Student: What stands out on this target, a DUF192 domain-containing protein from Archaea, is a loop phenylalanine followed by two arginines: a greasy ring beside positive charge. We have an antibody Fv against that site, numbered sequentially along each chain. Here are the sequences.

Target: MPHILKYNGMAIAENIEFARTVVSQTLGLMFRRHIPPGYAMVFVLRKPSSVNVHMLFMRFPIDVIFLNNEKKIAGLSRLNPWTGHKAMKNIKYVIETHAGSIERYDLSIGGQMEFEDI

Starting design, heavy then light chain: VH: EVKLVESGGGLVKPGGSLKLSCAASGFTFGGSVMSWVRQTPEKRLEWVVSISKFGGTAYLDSVKGRFTVSRDNARNILYLQMTSLRSEDTAMYFCARLYLTMGDDLIFTDVWGAGTSVTVSS VL: DVLMTQTPLSLPVSLGDQASISCRSSQTLHENAPFNLLDWFLQKPGQSPKLLIYKVSNRASGVPDRFSGSGSGTDFTLKISRVEAEDLGVYYCFQMGQIPFTFGGGTKLEIK

Modelled complex:
Amino acid sequence: MPHILKYNGMAIAENIEFARTVVSQTLGLMFRRHIPPGYAMVFVLRKPSSVNVHMLFMRFPIDVIFLNNEKKIAGLSRLNPWTGHKAMKNIKYVIETHAGSIERYDLSIGGQMEFEDI
Amino acid sequence: EVKLVESGGGLVKPGGSLKLSCAASGFTFGGSVMSWVRQTPEKRLEWVVSISKFGGTAYLDSVKGRFTVSRDNARNILYLQMTSLRSEDTAMYFCARLYLTMGDDLIFTDVWGAGTSVTVSS
Amino acid sequence: DVLMTQTPLSLPVSLGDQASISCRSSQTLHENAPFNLLDWFLQKPGQSPKLLIYKVSNRASGVPDRFSGSGSGTDFTLKISRVEAEDLGVYYCFQMGQIPFTFGGGTKLEIK
Repeated sequence: MPHILKYNGMAIAENIEFARTVVSQTLGLMFRRHIPPGYAMVFVLRKPSSVNVHMLFMRFPIDVIFLNNEKKIAGLSRLNPWTGHKAMKNIKYVIETHAGSIERYDLSIGGQMEFEDI
Repeated sequence: EVKLVESGGGLVKPGGSLKLSCAASGFTFGGSVMSWVRQTPEKRLEWVVSISKFGGTAYLDSVKGRFTVSRDNARNILYLQMTSLRSEDTAMYFCARLYLTMGDDLIFTDVWGAGTSVTVSS
Repeated sequence: DVLMTQTPLSLPVSLGDQASISCRSSQTLHENAPFNLLDWFLQKPGQSPKLLIYKVSNRASGVPDRFSGSGSGTDFTLKISRVEAEDLGVYYCFQMGQIPFTFGGGTKLEIK
């Protein structure tokens, strides 16, 4: 079965790259010219941690979804290339996806994301 | 000690191919951004390509489509596959690490190998 | 592409002299960036380049305080307050504000 990222029964990404990391940095999409439709990168930390997301060497804006250990949305941000930055505490997962996803899927703080861990 | 060692250079005819390697030690290779930088016989430095820890790449336009960077994080090796080589590709090729931390805004190219020589000549 | 122009191409000095090297970019390195990714390298004969200054003005580890960097916009300067023999070689500026990343053409610091 392909991995699917769901929110309120909606599939919001079906082209998922997982990254396991203990780092507090998330520069997963740097240098890329674009991402395909339905794409998300999901960072899986070993335990809830402080994370920083910044946009150095990024070529396009993205939406970032911060999840706690229960996969509930703890933070949402649209980050622009170069100047974008967001830091959050107690984060287990970071999702980087297409700019506009927050509005398209009506994502909100406290909402539940559904996906299988790797 | 952080160390980068390039190999695979040599003499090749125009249109030929070479594959360069860079063996890394003394740091977490899989967590680093890596680059190839070349120095022409005229001593000009040219950035050639960078690869992120997650496989994003950016190339100098003149090598795009001819050069392919890759990395083997299990073996700590950075590669540069060069094809359709031209005389203007003649250079010393250096492997370099881009050190990057988000919390302290430390962003710099701190470690270079000694280089491997590529000569493209008829 | 951002063209980096270094002047002078050659800088003859006596030991103990002050030295100043200019690097000018054809455009701002990155609009709205919180800092400029402008680095300086020294390449001694037979060696690979070594980092001296990063982010315009920050000395790399082990670099003596006689080296200083400054600048903003499109104009950047490396200064050496008193040149020592170990400072001789070719200096390059380098920008990572825009892809492709680009080097200046180099400035050779040499004895008169």

Tutor: The phenylalanine is target Phe31. In the starting model, heavy Val33, Ser50, Ser52 and Ala58 and light Ile99 and Phe101 all touch it. Heavy Phe54 sits nearby against target Ala19, Gly28, Met41 and Phe43. Bear in mind that the structures and the binding outcomes are all computed; nothing here has been measured at the bench.

Student: The first trial is heavy F54V + light N32Q + light I99P. Heavy Phe54, in CDR-H2, fills that patch, and its backbone hydrogen-bonds to target Arg32. Light Asn32, in CDR-L1, touches Thr83, and light Ile99, in CDR-L3, rests on Phe31. Is this variant worth synthesizing if my goal is tighter binding?

Tutor: No, it is predicted to bind far worse, so the starting design remains the incumbent. The model finds no dependable placement for the variant, so there are no new contacts to read. Valine's smaller, non-aromatic side chain may underfill the patch, but the three substitutions can't be separated.

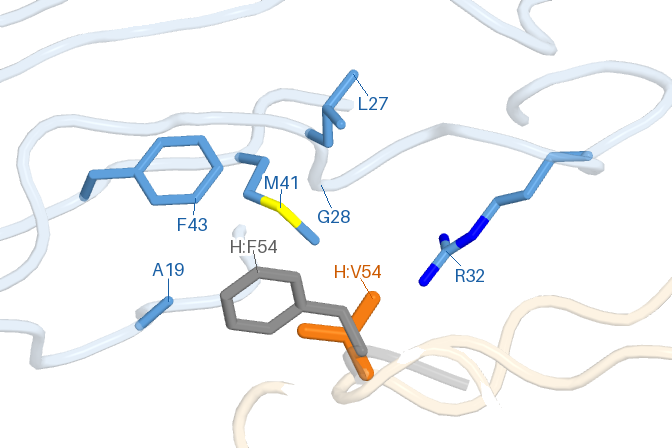
Heavy F54V laid onto the earlier design's pose, with the old side chain gray, the new one orange and target residues Ala19, Leu27, Gly28, Arg32, Met41 and Phe43 blue. The close-ups each come from a single predicted structure, whose polar contacts are dashed; a bond that most other predictions lack is treated as absent in the text.

Student: Next is heavy T101N, in CDR-H3. Thr101 only grazes target Gln25. How does the substitution affect the favourability of binding?

Tutor: It is predicted to go up, and this variant becomes the incumbent. Asn101 hydrogen-bonds to Gln25, and so does the backbone of heavy Met102, while light Phe35 loses its contact with Leu56. The likely reason is that asparagine's polar amide suits the polar glutamine.

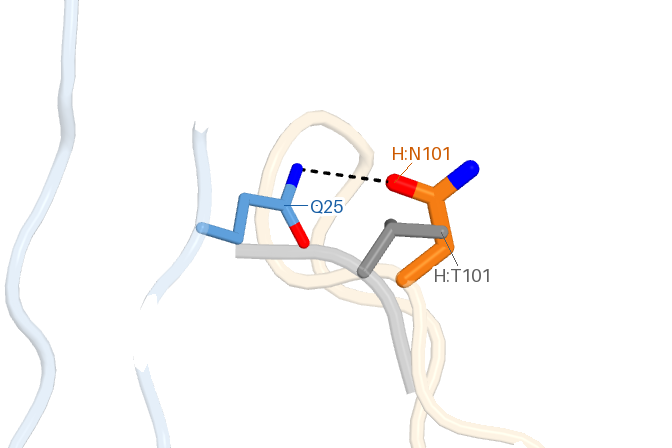
Heavy T101N beside target Gln25.

Student: Now heavy V33N + F54W + L98A. Val33, in CDR-H1, touches Met30 and Phe31; Phe54 still fills its patch; Leu98, in CDR-H3, packs against Phe57. Is binding lost?

Tutor: Yes, a large decline is predicted, and the incumbent stays. Again the model settles on no reliable pose. Two greasy contacts are made polar or cut short while a third side chain grows, and any of these could be to blame.

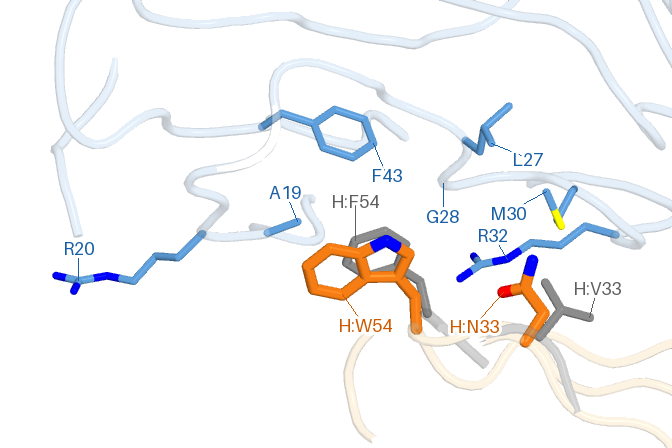
Heavy V33N and F54W laid onto the earlier design's pose, with target Ala19, Arg20, Leu27, Gly28, Met30, Arg32 and Phe43.

Student: On the light chain, L37N + G97D. Leu37, in CDR-L1, packs against target Phe57, and Gly97, in CDR-L3, brushes Trp82. Is this one worth making for tighter binding?

Tutor: Probably not: binding is predicted to be far weaker, and the incumbent is unchanged. No trustworthy pose emerges. Asparagine is a poor match for a greasy ring, which may explain part of the loss, but the aspartate came with it.

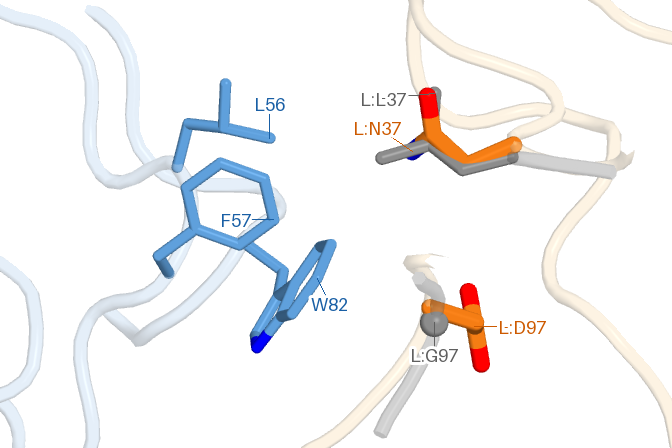
Light L37N and G97D laid onto the earlier design's pose, with target Leu56, Phe57 and Trp82.

Student: Then heavy K53P + F54Y + L100I. Lys53, in CDR-H2, has no steady contact. Phe54 holds its patch, and Leu100, in CDR-H3, touches Met30. What happens to the favourability of binding?

Tutor: It is predicted to rise, and this triple becomes the incumbent. Tyr54 keeps all of the phenylalanine's contacts and adds Leu27. Ile100 leaves Met30 for Leu27, Leu56 and Phe57, while Pro53 still touches nothing steadily. Tyrosine probably works because it keeps the aromatic ring, though the trial doesn't show which substitution earns the gain.

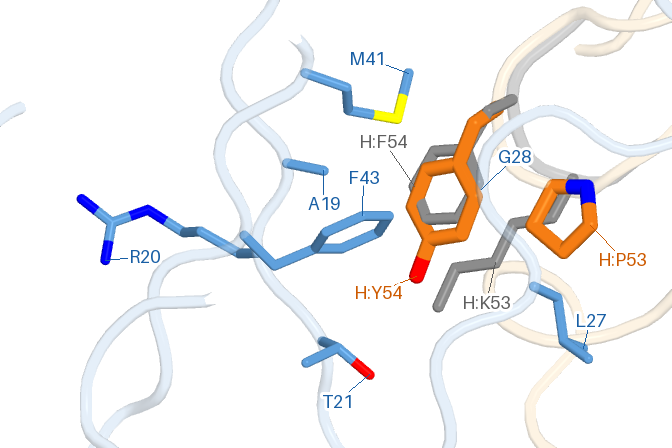
Heavy F54Y and K53P, with target Ala19, Arg20, Thr21, Leu27, Gly28, Met41 and Phe43.

Student: Light I99L comes next, on its own. Ile99 packs against Phe31. Is binding lost?

Tutor: No, it is predicted to be preserved, with no real change, so the incumbent stands. Leu99 only skims Phe31 and Arg59. The two side chains are similar in size and equally greasy, which fits a neutral result.

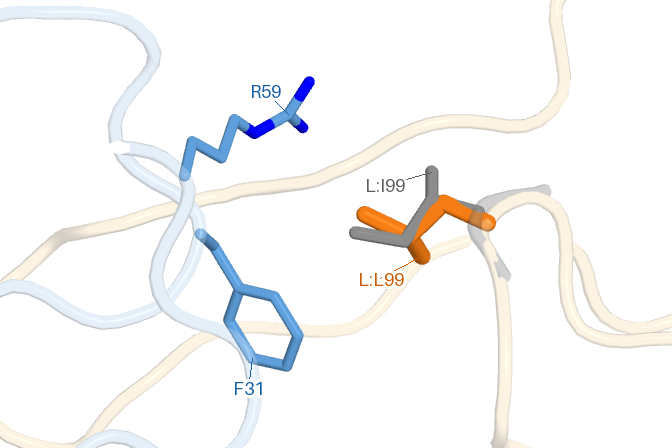
Light I99L, with target Phe31 and Arg59.

Student: Heavy S50R + G56A + N101S. Ser50 and Gly56 are both in CDR-H2: the first rests on Phe31, the second grazes Met30, Phe31 and Arg32. Asn101 holds its hydrogen bond to Gln25. Worth synthesizing?

Tutor: No, the prediction is much weaker binding, and the incumbent stays. The model can't place the variant with confidence. Arg50 brings bulk and positive charge close to the target's own arginines, a plausible problem, but the other two substitutions may contribute.

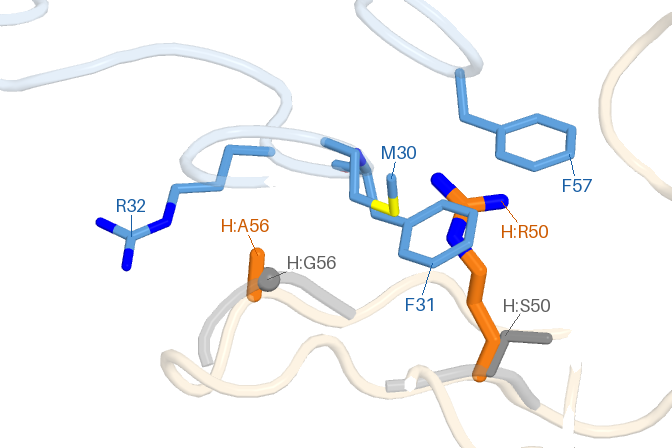
Heavy S50R and G56A laid onto the earlier design's pose, with target Met30, Phe31, Arg32 and Phe57.

Student: Light G97I + I99A. Gly97 brushes Trp82, and Ile99 packs against Phe31. How does favourability change?

Tutor: It is predicted to go down, by a large margin, leaving the incumbent in place. No firm pose results. Alanine offers Phe31 less greasy surface and isoleucine adds bulk near Trp82; the trial can't say which matters more.

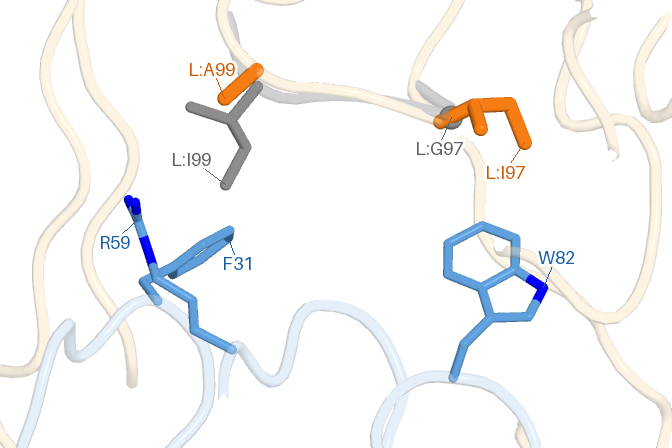
Light I99A and G97I laid onto the earlier design's pose, with target Phe31, Arg59 and Trp82.

Student: Heavy Y54W, alone. Tyr54 touches Ala19, Leu27, Gly28, Met41 and Phe43, and its backbone hydrogen-bonds to Arg32. One aromatic replaces another. Is binding lost?

Tutor: Yes, a steep decline is predicted, so Tyr54 stays in the incumbent. The model offers no confident placement. With only one substitution, the blame falls on tryptophan itself, which is probably too large for this patch.

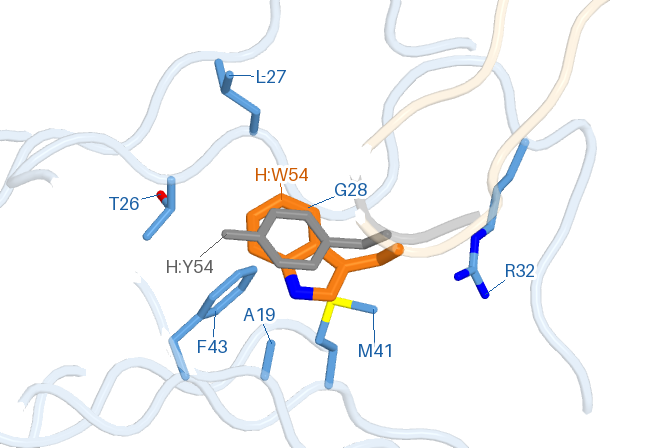
Heavy Y54W laid onto the earlier design's pose, with target Ala19, Thr26, Leu27, Gly28, Arg32, Met41 and Phe43.

Student: Heavy V33G + heavy N101W + light I99M. Val33 touches Met30 and Phe31, Asn101 hydrogen-bonds to Gln25, and Ile99 packs against Phe31. Is it a candidate for tighter binding?

Tutor: Probably not; it is predicted to bind worse, and the incumbent holds. Gly33 has no steady contact, and Trp101 packs against Gln25 without the hydrogen bond. Met99 reaches Phe31 and Arg59. Nearby, heavy Leu98 swaps Phe57 for Phe31, Ile100 touches Met30 and Ile107 gains Phe57. Losing valine's greasy contact and asparagine's polar one may outweigh those gains.

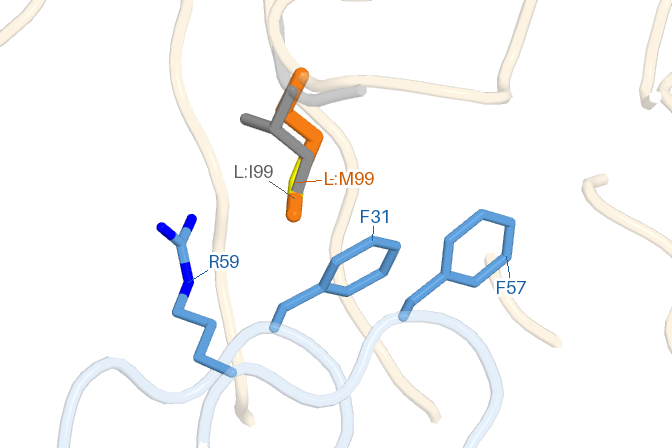
Light I99M, with target Phe31, Phe57 and Arg59.

Student: Heavy M102I + light I99L. Met102, in CDR-H3, packs against His54, and its backbone hydrogen-bonds to Gln25. Ile99 is still on Phe31. What is the effect on favourability?

Tutor: Practically none is predicted, so the incumbent stays. Ile102 keeps both of methionine's contacts, and Leu99 again skims Phe31 and Arg59. Greasy side chains replace greasy ones, in keeping with the flat result.

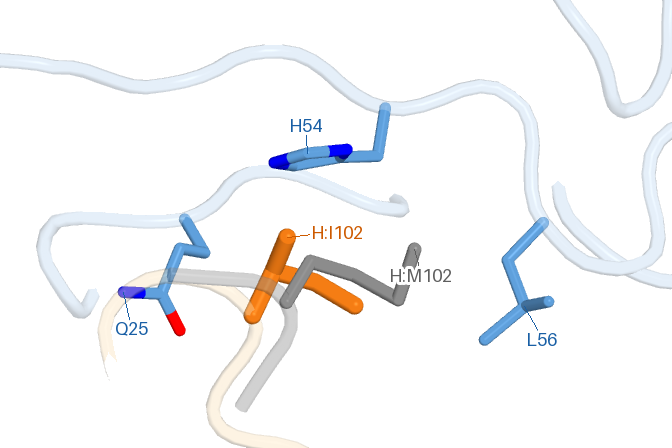
Heavy M102I, with target Gln25, His54 and Leu56.

Student: Heavy G103D + light G97N. Gly103, in CDR-H3, grazes Gln25 and His54, and Gly97 brushes Trp82. Is binding lost?

Tutor: No, it is predicted to be gained, and the pair becomes the incumbent. Asp103 hydrogen-bonds to Gln25 and Asn52, while Asn97 still only brushes Trp82. Light Pro34 picks up Trp82 as light His30 lets go. Aspartate gives two polar target residues a partner that glycine's missing side chain could not, a likely but unisolated cause.

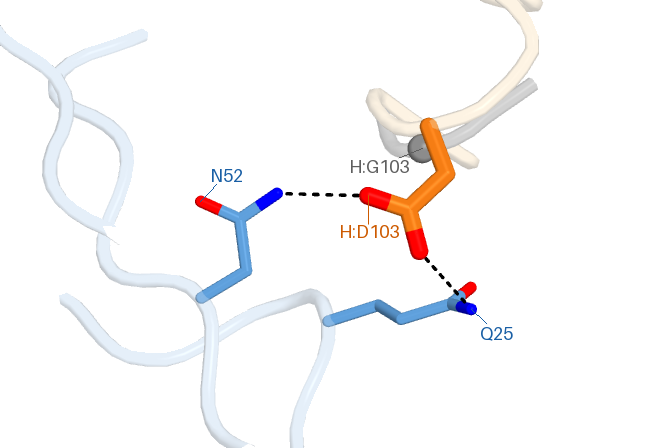
Heavy G103D, with target Gln25 and Asn52.

Student: Heavy G31R + N101W. Gly31, in CDR-H1, grazes Val23 and Thr26; Asn101 hydrogen-bonds to Gln25. Should I make it if I want tighter binding?

Tutor: No, binding is predicted to be far weaker, and the incumbent stays. The whole pose shifts. Arg31 packs against Val23, Trp101 against Thr26, Leu27, His54 and Leu56, and heavy Tyr99 gains Phe57. In exchange, Leu98 loses Phe57, Met102 loses His54 and Asp103 loses Gln25. Two much larger side chains may be forcing the move.

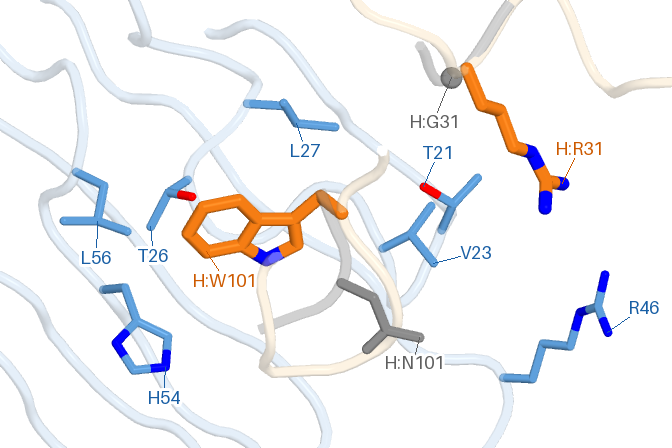
Heavy N101W and G31R, with the old binder laid onto the new pose and target Thr21, Val23, Thr26, Leu27, Arg46, His54, Leu56 and Trp82 omitted for clarity.

Student: Light A33S. Ala33, in CDR-L1, packs against Trp82. Does favourability move?

Tutor: It is predicted to be unaffected, and the incumbent stays. Ser33 keeps the Trp82 contact, and the two side chains are both small.

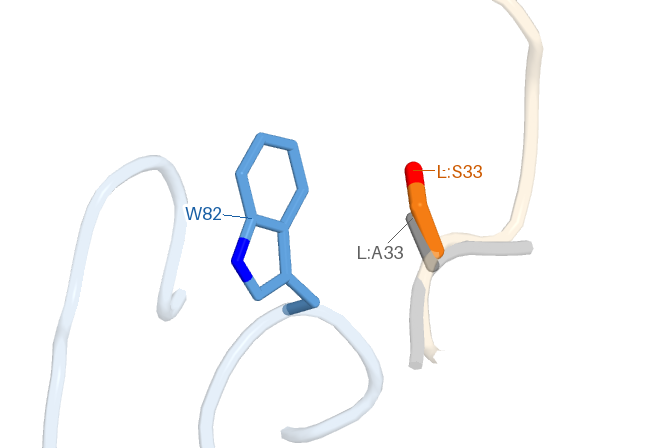
Light A33S, with target Trp82.

Student: And light N32K. Asn32 now only grazes Trp82. Is binding lost?

Tutor: No, it is predicted to be preserved, and the incumbent is kept. Lys32 grazes Trp82 and Thr83. Trading one light contact for another probably matters little.

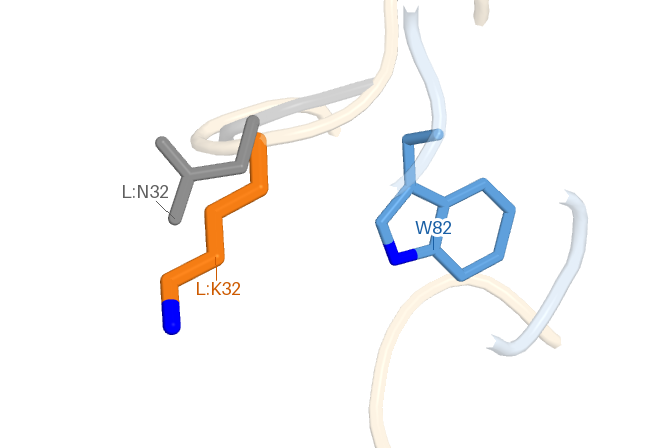
Light N32K, with target Trp82.

Student: So which design finishes as the best?

Tutor: The one from the G103D + G97N trial. It carries heavy K53P, F54Y, L100I, T101N and G103D plus light G97N, and is predicted to bind far better than the start, with moderate confidence in the interface.

Final design, heavy then light chain: VH: EVKLVESGGGLVKPGGSLKLSCAASGFTFGGSVMSWVRQTPEKRLEWVVSISPYGGTAYLDSVKGRFTVSRDNARNILYLQMTSLRSEDTAMYFCARLYINMDDDLIFTDVWGAGTSVTVSS VL: DVLMTQTPLSLPVSLGDQASISCRSSQTLHENAPFNLLDWFLQKPGQSPKLLIYKVSNRASGVPDRFSGSGSGTDFTLKISRVEAEDLGVYYCFQMNQIPFTFGGGTKLEIK

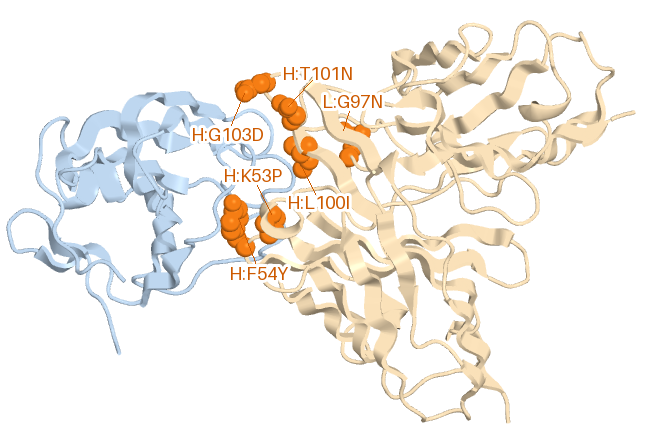
The whole final complex, target pale blue and binder pale orange, with the side chains that differ from the start as orange spheres.

Student: What does this target want from a binder, then?

Tutor: The predictions favor an aromatic of the right size at heavy 54. Tyrosine sits against Ala19, Met41 and Phe43, and in the final model its side chain also hydrogen-bonds to the backbone of Val23. Tryptophan fails there even alone; valine fails only in company. Around Gln25, they favor polar side chains: asparagine at heavy 101, which helps on its own, and probably aspartate at 103, which also reaches Asn52. Tryptophan at 101 appears only in losing combinations, as does serine.

Phe31, Leu56, Phe57 and Trp82 call for greasy neighbours: heavy Val33, Leu98, Ile100 and Ile107, and light Leu37 and Phe101. Polar or trimmed replacements at heavy 33, heavy 98 and light 37 all sit in losing groups, so keeping them greasy is sensible rather than proven. Light 99 accepts leucine as readily as isoleucine, while alanine and proline there are suspect. Small residues at heavy 31, 50 and 56 look worth keeping, and arginine at 31 or 50 is best avoided. The edge near Trp82 is forgiving: light 32 and 33 tolerate change with little predicted effect.